# A helical minibinder against a cyanobacterial DUF6883 protein

The starting design is a 68-residue minibinder that lays its first and third helices against a DUF6883 domain-containing protein from Cyanophyceae.

Target: MCGESRKHGSEWESGVVKPPSTPNNGNQAEISLQKLVGYCLNQEHSSGKHKARVFASVLGITTNNAEVLRELIQKAAIEGEVIQQDITDFGQQFKVDWTVPNTAGIELRTIWEITLTNSNPRLISAFLKL

Starting design: GLLKFMDEKMDVAMKVLQGTGDEEEAERLVRELEEEIEISRGKRDMQDDIDFAESLIEAIRKVLAANQ

Backbone model:
């Protein structure tokens, strides 16, 4: 049964359109402020600086207001669409896309991990898809 | 490599994305990013950077198409 309202991230089985799914345990997402300040928004980080530049230029988000990004990422963890996942012997990584409100369709991509010992998604990376 | 290329070209990329860049320069940037991405596919731990670079290419292509 369960073909009807398959998941509440709505989903599924006909072969033509899969319903979207949202992250499992998204309301328990672990979003480290140190990850945001030290990597995603850090304009001195060797690879993160390019992501940080886009956050600053497009949304005005820097290390000085990192809490704004944390709130957006939390919403993405609850409402965003899981677009890819990879399962390993040690757990799972997955990507989420979420449209940032009050923009012209800019999406926030976040990358998460779930381990065998912690079922809460833990943020690995975030950047804006323009 | 990809990260060094982006260090050198992000100013150009941002101007293109803001609509103030030169079209030929944008097309060249896309081609060069694609080349750097393909080189990086053989290296470990580059997938997150490749994903970002691919999103940048897609964004630049949207701008180019909108200007046609």
């Amino acid at each position: 049964m369960c073909g009807e309202s398959r998941k509440h991230g709505s989903e599924w089985e006909s072969g033509v359109v899969k319903p979207p799914s949202t992250p499992n345990n998204g309301n328990q997402a672990e979003i480290s402020l140190q990850k945001l300040v030290g990597y995603c928004l850090n304009q001195e980080h060797s690879s993160g600086k390019h992501k940080a530049r886009v956050f600053a230029s497009v949304l005005g988000i820097t290390t000085n207001n990192a809490e704004v990004l944390r709130e957006l990422i939390q919403k993405a963890a609850i409402e965003g669409e899981v677009i890819q996942q990879d399962i390993t012997d040690f757990g799972q990584q997955f990507k989420v896309d979420w449209t940032v409100p009050n923009t012209a369709g800019i999406e926030l991509r976040t990358i998460w991990e779930i381990t065998l010992t912690n079922s809460n998604p833990r943020l690995i990376s975030a950047f804006l898809k323009l | 490599g990809l990260l060094k290329f982006m260090d050198e070209k992000m100013d150009v990329a941002m101007k293109v994305l803001q609509g103030t860049g030169d079209e030929e320069e944008a097309e060249r940037l896309v081609r060069e990013l694609e080349e750097e991405i393909e080189i990086s596919r053989g290296k470990r731990d580059m997938q997150d950077d490749i994903d970002f670079a691919e999103s940048l290419i897609e964004a630049i292509r949207k701008v180019l198409a909108a200007n046609q």

On binder helix 1, Leu3 rests against target Ser47, Met6 and Met10 against His50, and Met10 and Met14 against Arg53. Binder Asp7 pairs with Lys49 and hydrogen-bonds to His50, while Asp11 pairs with Arg53.

On binder helix 3, Asp48 and Asp49 form salt bridges with target Lys51, and Asp48 also hydrogen-bonds to Tyr39 and Ser125. Binder Asp51 pairs with Lys95 and Arg109 and lies against Phe127. Binder Phe52 sits among target His50, Lys51, Val54 and Phe127, and Ala59 meets Leu130.

All structures here are computed, and each outcome is inferred from how a prediction model rates the interface, not from measurement.

## Helix 1 along the target's helical face

Per the model, binding after p.Met10Glu falls steeply relative to the starting design. Binder Met10 lies against target His50 and Arg53, whereas the mutant cannot be placed with confidence. A glutamate might seem a good partner for arginine, but this spot probably needs a nonpolar chain and makes a charge costly to bury.

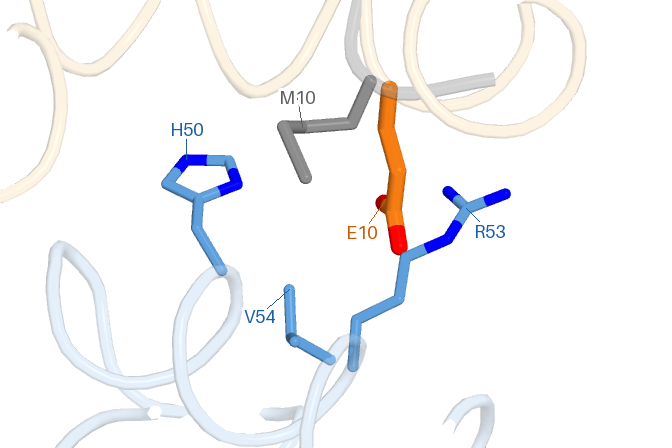
Binder p.Met10Glu laid onto the earlier pose near target His50, Arg53 and Val54, with the old side chain gray, the new one orange and target residues blue. Here and below, any dashes link polar atoms that lie close in one sampled model; a bond that most other predictions lack is treated as absent in the text.

If the binder takes p.Leu3Ser and p.Met14Glu together, it is predicted to bind much less strongly. Leu3 rests on target Ser47, while the smaller serine only grazes Ser46, Ser47 and His50. Glu14 trades methionine's packing against target Arg53 for a salt bridge. Lost nonpolar contact may outweigh that new pairing, though the two replacements cannot be separated.

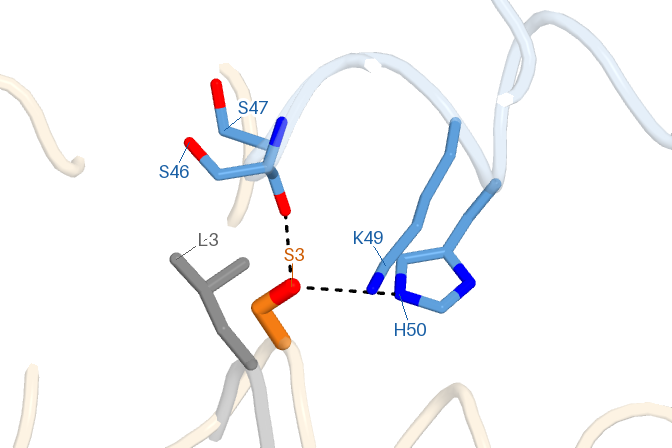
Binder p.Leu3Ser beside target Ser46, Ser47, Lys49 and His50.

The mutant combining p.Asp7Tyr and p.Met14Gln has greatly diminished predicted binding. It gives up the aspartate that holds target Lys49 and His50, along with the methionine against Arg53. No reliable pose emerges, and this pair alone cannot show which loss matters.

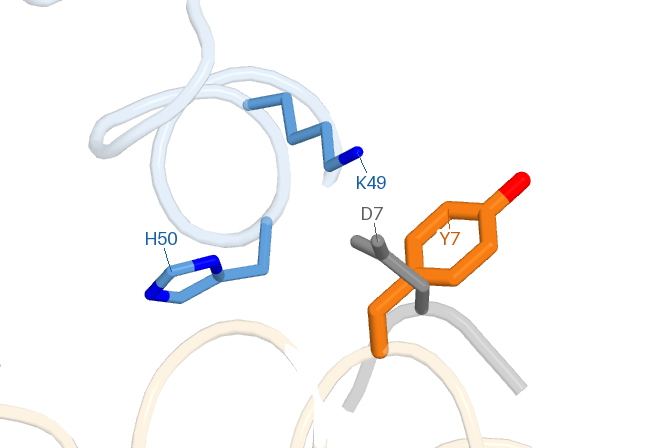
Binder p.Asp7Tyr with target Lys49 and His50.

With p.Asp7Tyr alone, modelled binding also moves sharply downward, and the pose is again uncertain. The tyrosine is thus enough to account for the previous result, leaving the effect of Gln14 unknown. A bulky, neutral ring cannot reproduce the salt bridge to target Lys49, and may crowd His50.

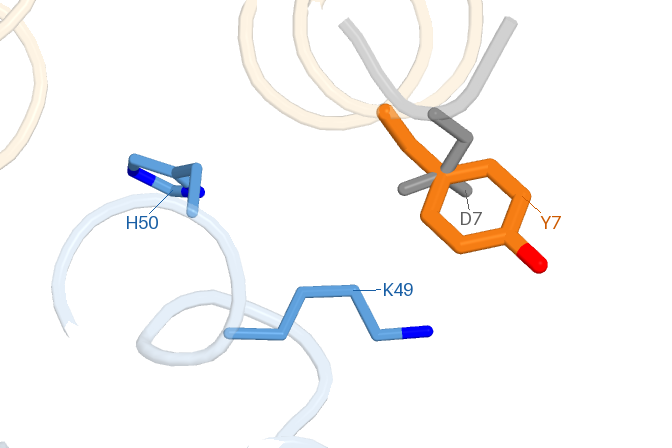
The single replacement p.Asp7Tyr near target Lys49 and His50.

## The aromatic site on helix 3 and the helix behind it

Given p.Phe52Trp, the binder is expected to bind far less strongly. Tryptophan touches the same target residues as phenylalanine: His50, Lys51, Val54 and Phe127. Binder Met14, however, loses Arg53, which suggests that the larger ring disturbs the seating of helix 1.

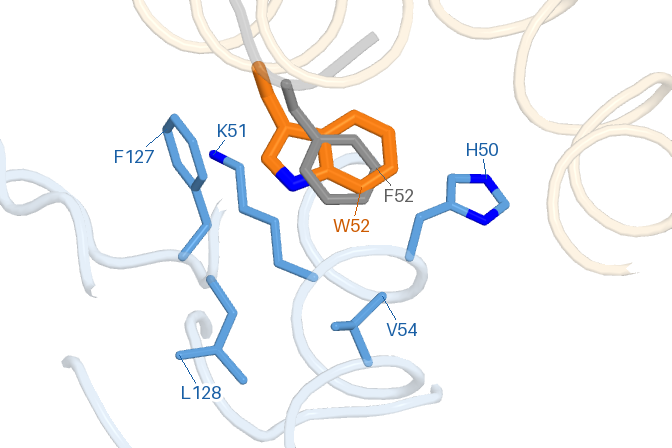
Binder p.Phe52Trp among target His50, Lys51, Val54, Phe127 and Leu128.

Mutant p.Leu33Phe shows enhanced predicted binding and becomes the best design so far. This position is on binder helix 2, and neither side chain makes lasting contact with the target. The contacts do not explain the gain, though a larger hydrophobic residue might firm up the binder's own fold.

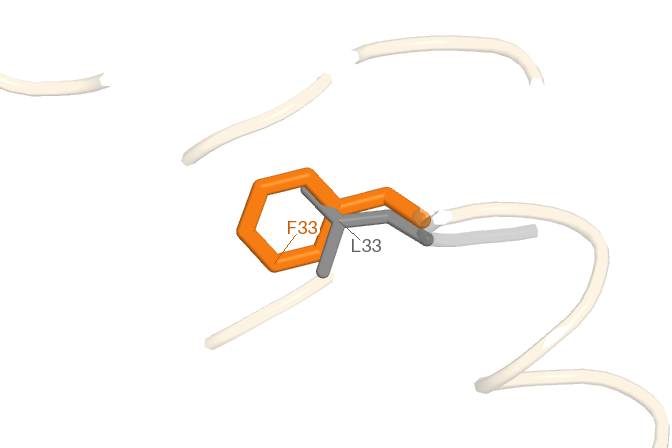
Binder p.Leu33Phe, with no target residue close enough to draw.

Adding p.Phe52Asp sends computed binding far below that of the best design so far. The ring's contacts give way to a complex the model cannot settle. Although target Lys51 is nearby, a short carboxylate is presumably a poor way to fill the space beside Val54 and Phe127.

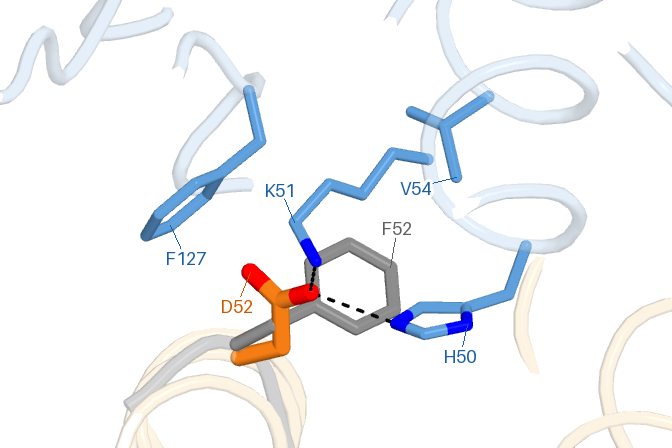
Binder p.Phe52Asp with target His50, Lys51, Val54 and Phe127.

If p.Met6Leu and p.Phe52Gln go in together, the binder is predicted to hold much more weakly. Leu6 keeps methionine's contact with target His50. Gln52 still touches His50 and Phe127 and hydrogen-bonds to the His50 backbone, but leaves Lys51 and Val54. Along binder helix 1, Met10 loses His50 and Met14 loses Arg53, while Leu17 gains Leu130. Given the other mutants at position 52, the missing ring is the likelier cause, though it is not isolated here.

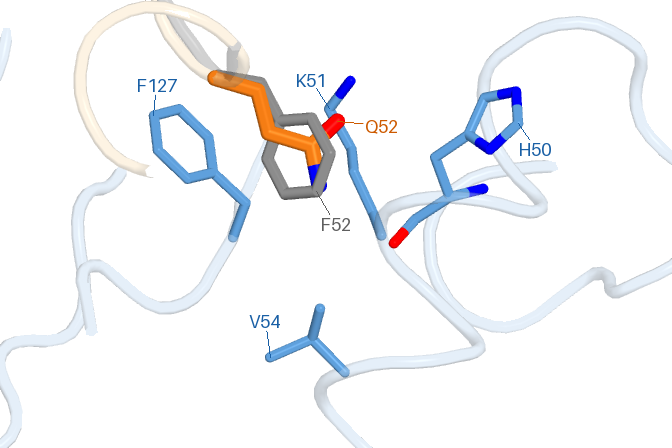
Binder p.Phe52Gln among target His50, Lys51, Val54 and Phe127.

## Charged residues facing Leu130 and Arg53

In mutant p.Lys62Leu, predicted binding is diminished. In the best design so far, Lys62 on helix 3 hydrogen-bonds to the backbone of target Leu130, the last residue of the chain. Leucine's side chain cannot donate that bond and finds no lasting contact instead, which plausibly explains the drop.

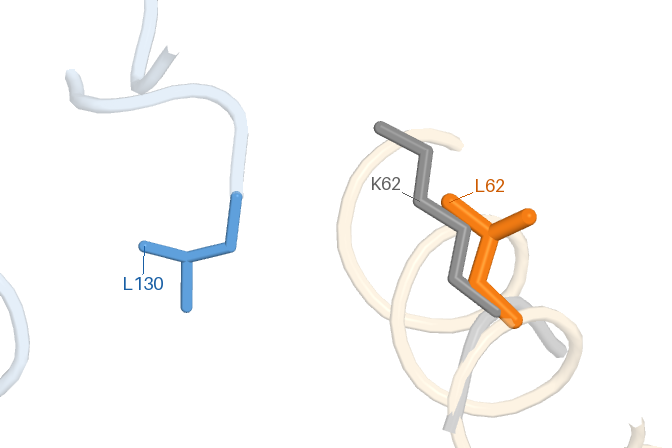
Binder p.Lys62Leu beside target Leu130.

Per the model, binding after p.Asp11Lys moves downward. The salt bridge from binder Asp11 to target Arg53 disappears, and the lysine finds no partner. Binder Met10 and Met14 also lose Arg53, so the aspartate may help keep the arginine where the methionines can reach it.

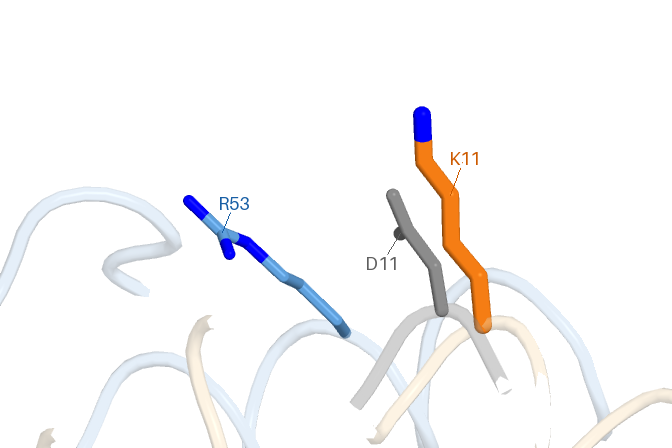
Binder p.Asp11Lys facing target Arg53.

With p.Asp11Arg instead, the binder is expected to bind far less strongly than the best design so far. The salt bridge and both methionine contacts with target Arg53 go again, and binder Asp48 also loses its hydrogen bond to Tyr39. Both basic replacements are consistent with repulsion from Arg53, and this time the disturbance reaches helix 3.

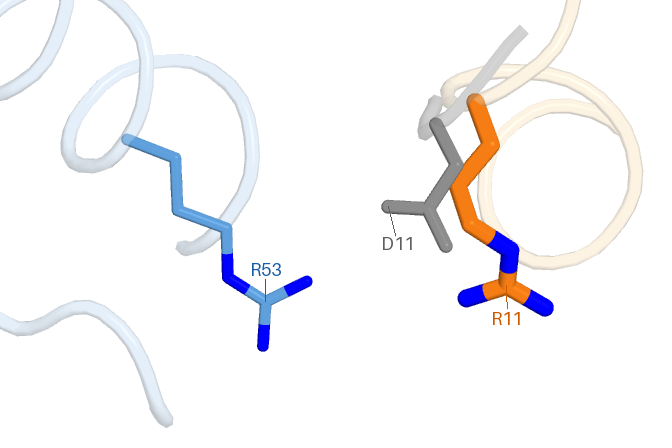
Binder p.Asp11Arg facing target Arg53.

## A binder loop and helix 3 along the target's strands

The mutant carrying p.Thr20Lys and p.Ser55Gly has enhanced predicted binding, and both replacements are carried forward. Position 20, in a binder loop, stays clear of the target with either residue. Ser55 on helix 3 leans against target Lys129, a contact that glycine gives up. The contacts offer no explanation for the gain, and neither replacement can be credited alone.

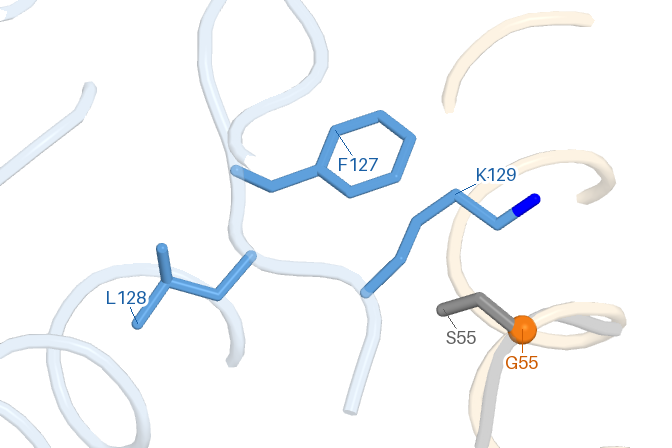
Binder p.Ser55Gly near target Phe127, Leu128 and Lys129.

Modelled binding after p.Phe52Asn with p.Lys62Arg drops a long way. Phe52's packing and Lys62's bond to the target Leu130 backbone are exchanged for an unreliable pose. Arginine could in principle still donate that bond, whereas asparagine is much smaller and more polar than phenylalanine. Position 52 is therefore the stronger suspect, although Arg62 is never tested alone.

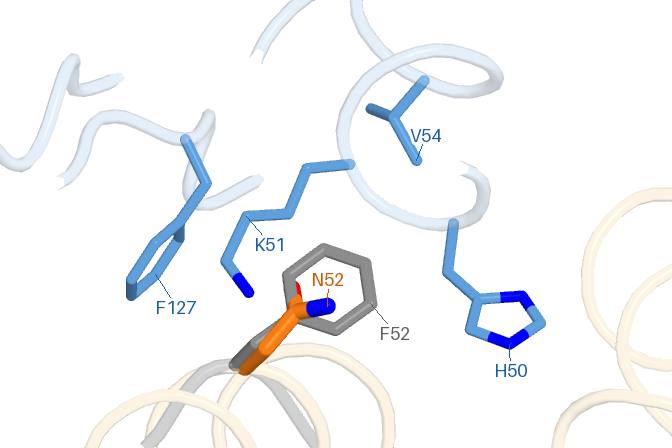
Binder p.Phe52Asn laid onto the earlier pose near target His50, Lys51, Val54 and Phe127.

If the binder takes p.Gln47Ala, it is predicted to bind more strongly, and this mutant becomes the best design so far. Neither residue keeps a contact with the target, so the reason is not evident at the interface. Alanine favors helices and may steady helix 3 just ahead of Asp48 and Asp49.

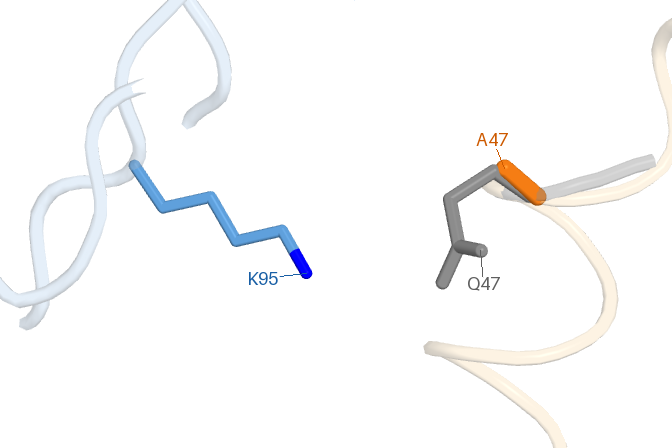
Binder p.Gln47Ala with target Lys95 nearby.

Mutant p.Asp51Ala has diminished predicted binding. Binder Asp51 forms salt bridges with target Lys95 and Arg109 and lies against Arg109 and Phe127, whereas alanine only brushes those last two. Binder Asp48 switches to Lys95, leaving Tyr39 and Lys51. On helix 1, Leu3 loses Ser47 and Asp7 gains a backbone hydrogen bond with His50. Asp48 seems to cover for the missing charge only in part, and at the expense of its own partners.

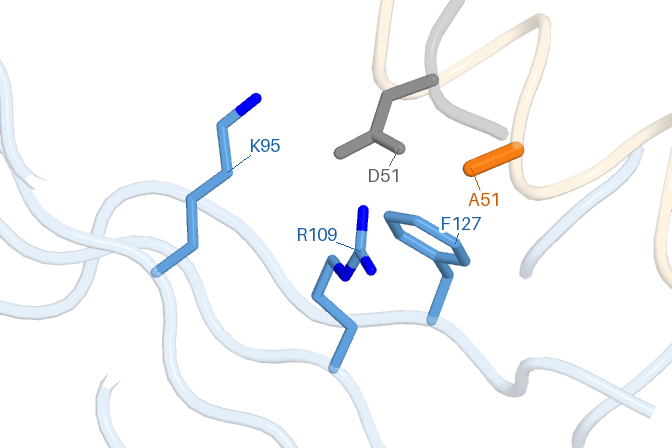
Binder p.Asp51Ala with target Lys95, Arg109 and Phe127.

Per the model, binding after p.Glu58Asp moves neither up nor down to any clear degree, and Glu58 stays. In the best design so far, this helix 3 glutamate forms a salt bridge with target Lys129, which the shorter aspartate does not maintain. That pairing apparently contributes little.

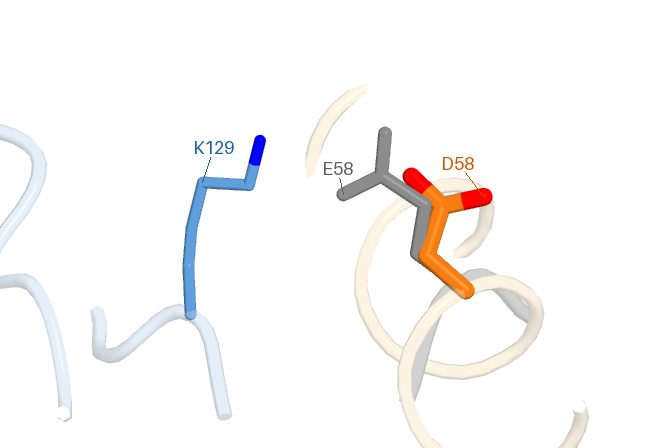
Binder p.Glu58Asp near target Lys129.

Given p.Asp51Gln, the binder is expected to bind much less strongly. Glutamine touches target Lys95 and Phe127 but makes neither of the aspartate's salt bridges. Binder Asp48 loses Tyr39 and Lys51, and Glu58 loses Lys129. Both neutral replacements point to a need for negative charge here. Glutamine may fare worse than alanine because its bulk keeps Asp48 from stepping in at Lys95.

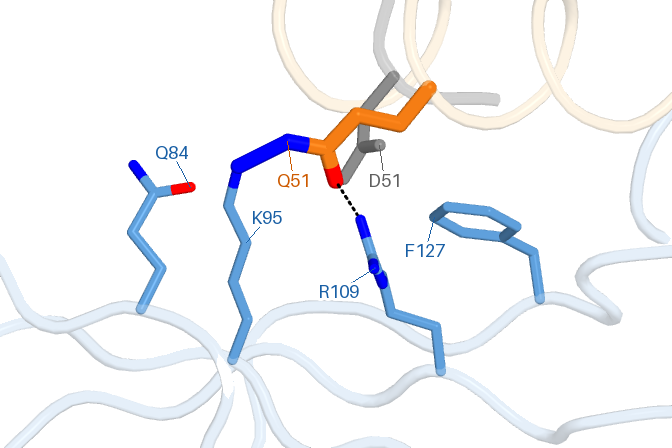
Binder p.Asp51Gln among target Gln84, Lys95, Arg109 and Phe127.

## Helix 1 and the neighboring aromatic site

In mutant p.Leu17Val, predicted binding is roughly preserved, and Leu17 is retained. Leucine, near the end of binder helix 1, only skims target Leu130, while valine settles against it and binder Met14 gains Val54. Additional contacts evidently need not improve the prediction.

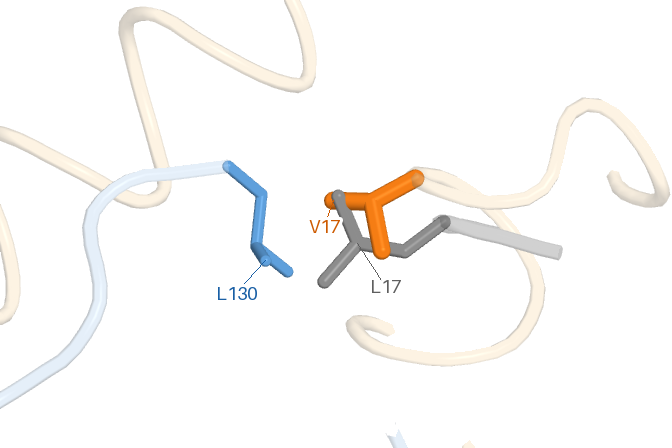
Binder p.Leu17Val beside target Leu130.

Computed binding after p.Asp11Glu with p.Phe52Trp falls far below that of the best design so far. Glu11 keeps the charge but not the salt bridge to target Arg53. Trp52 touches His50, Lys51 and Phe127 and hydrogen-bonds to the Leu128 backbone, but loses Val54. Binder Met14 leaves Arg53, and Asp48 leaves Tyr39 and Lys51. Tryptophan alone already brings a large drop in the starting design, so the glutamate's share is unclear.

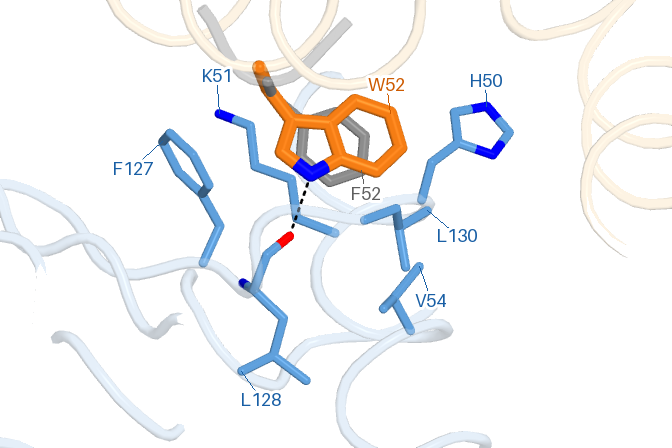
Binder p.Phe52Trp among target His50, Lys51, Val54, Phe127, Leu128 and Leu130.

## What the target wants from a binder

The best design overall carries p.Thr20Lys, p.Leu33Phe, p.Gln47Ala and p.Ser55Gly. Its interface is confidently modelled, and its predicted binding is far better than at the start.

Final design: GLLKFMDEKMDVAMKVLQGKGDEEEAERLVREFEEEIEISRGKRDMADDIDFAEGLIEAIRKVLAANQ

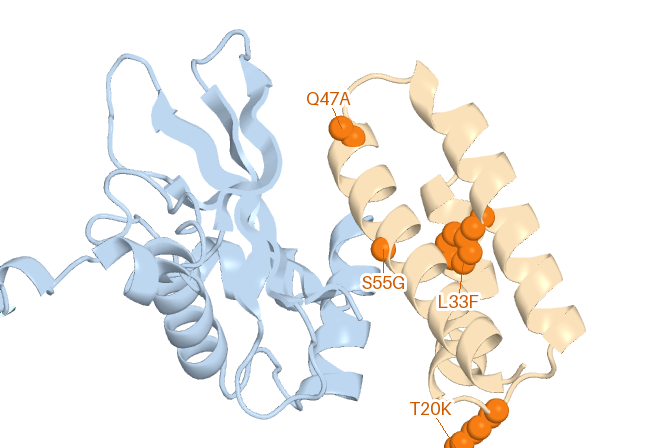
The final complex, with the target pale blue, the binder pale orange and side chains that differ from the start as orange spheres.

The predictions favor a binder that meets this basic surface with well-placed acids around a nonpolar center. That center is binder Phe52, set among target His50, Lys51, Val54 and Phe127. Every mutant with a larger ring or a polar residue there fares much worse. Binder Met10 is likewise preferred over an acid beside His50. Leu3, Met6 and Met14 extend the nonpolar strip, though none is tested alone.

Around the center, the model favors aspartate at binder position 7 for target Lys49 and His50, at 11 for Arg53, and at 51 for Lys95 and Arg109. Binder Asp48 and Asp49 pair with Lys51 but are never replaced. Position 62 does better with lysine, which can bond to the Leu130 backbone, than with leucine, while positions 17 and 58 tolerate conservative changes.

The predictions argue against a basic residue opposite Arg53, a neutral one opposite Lys95 and Arg109, and a bulky ring in place of Asp7. The favored replacements all end up without lasting target contact, which suggests keeping the interface side chains and seeking gains in the scaffold that presents them.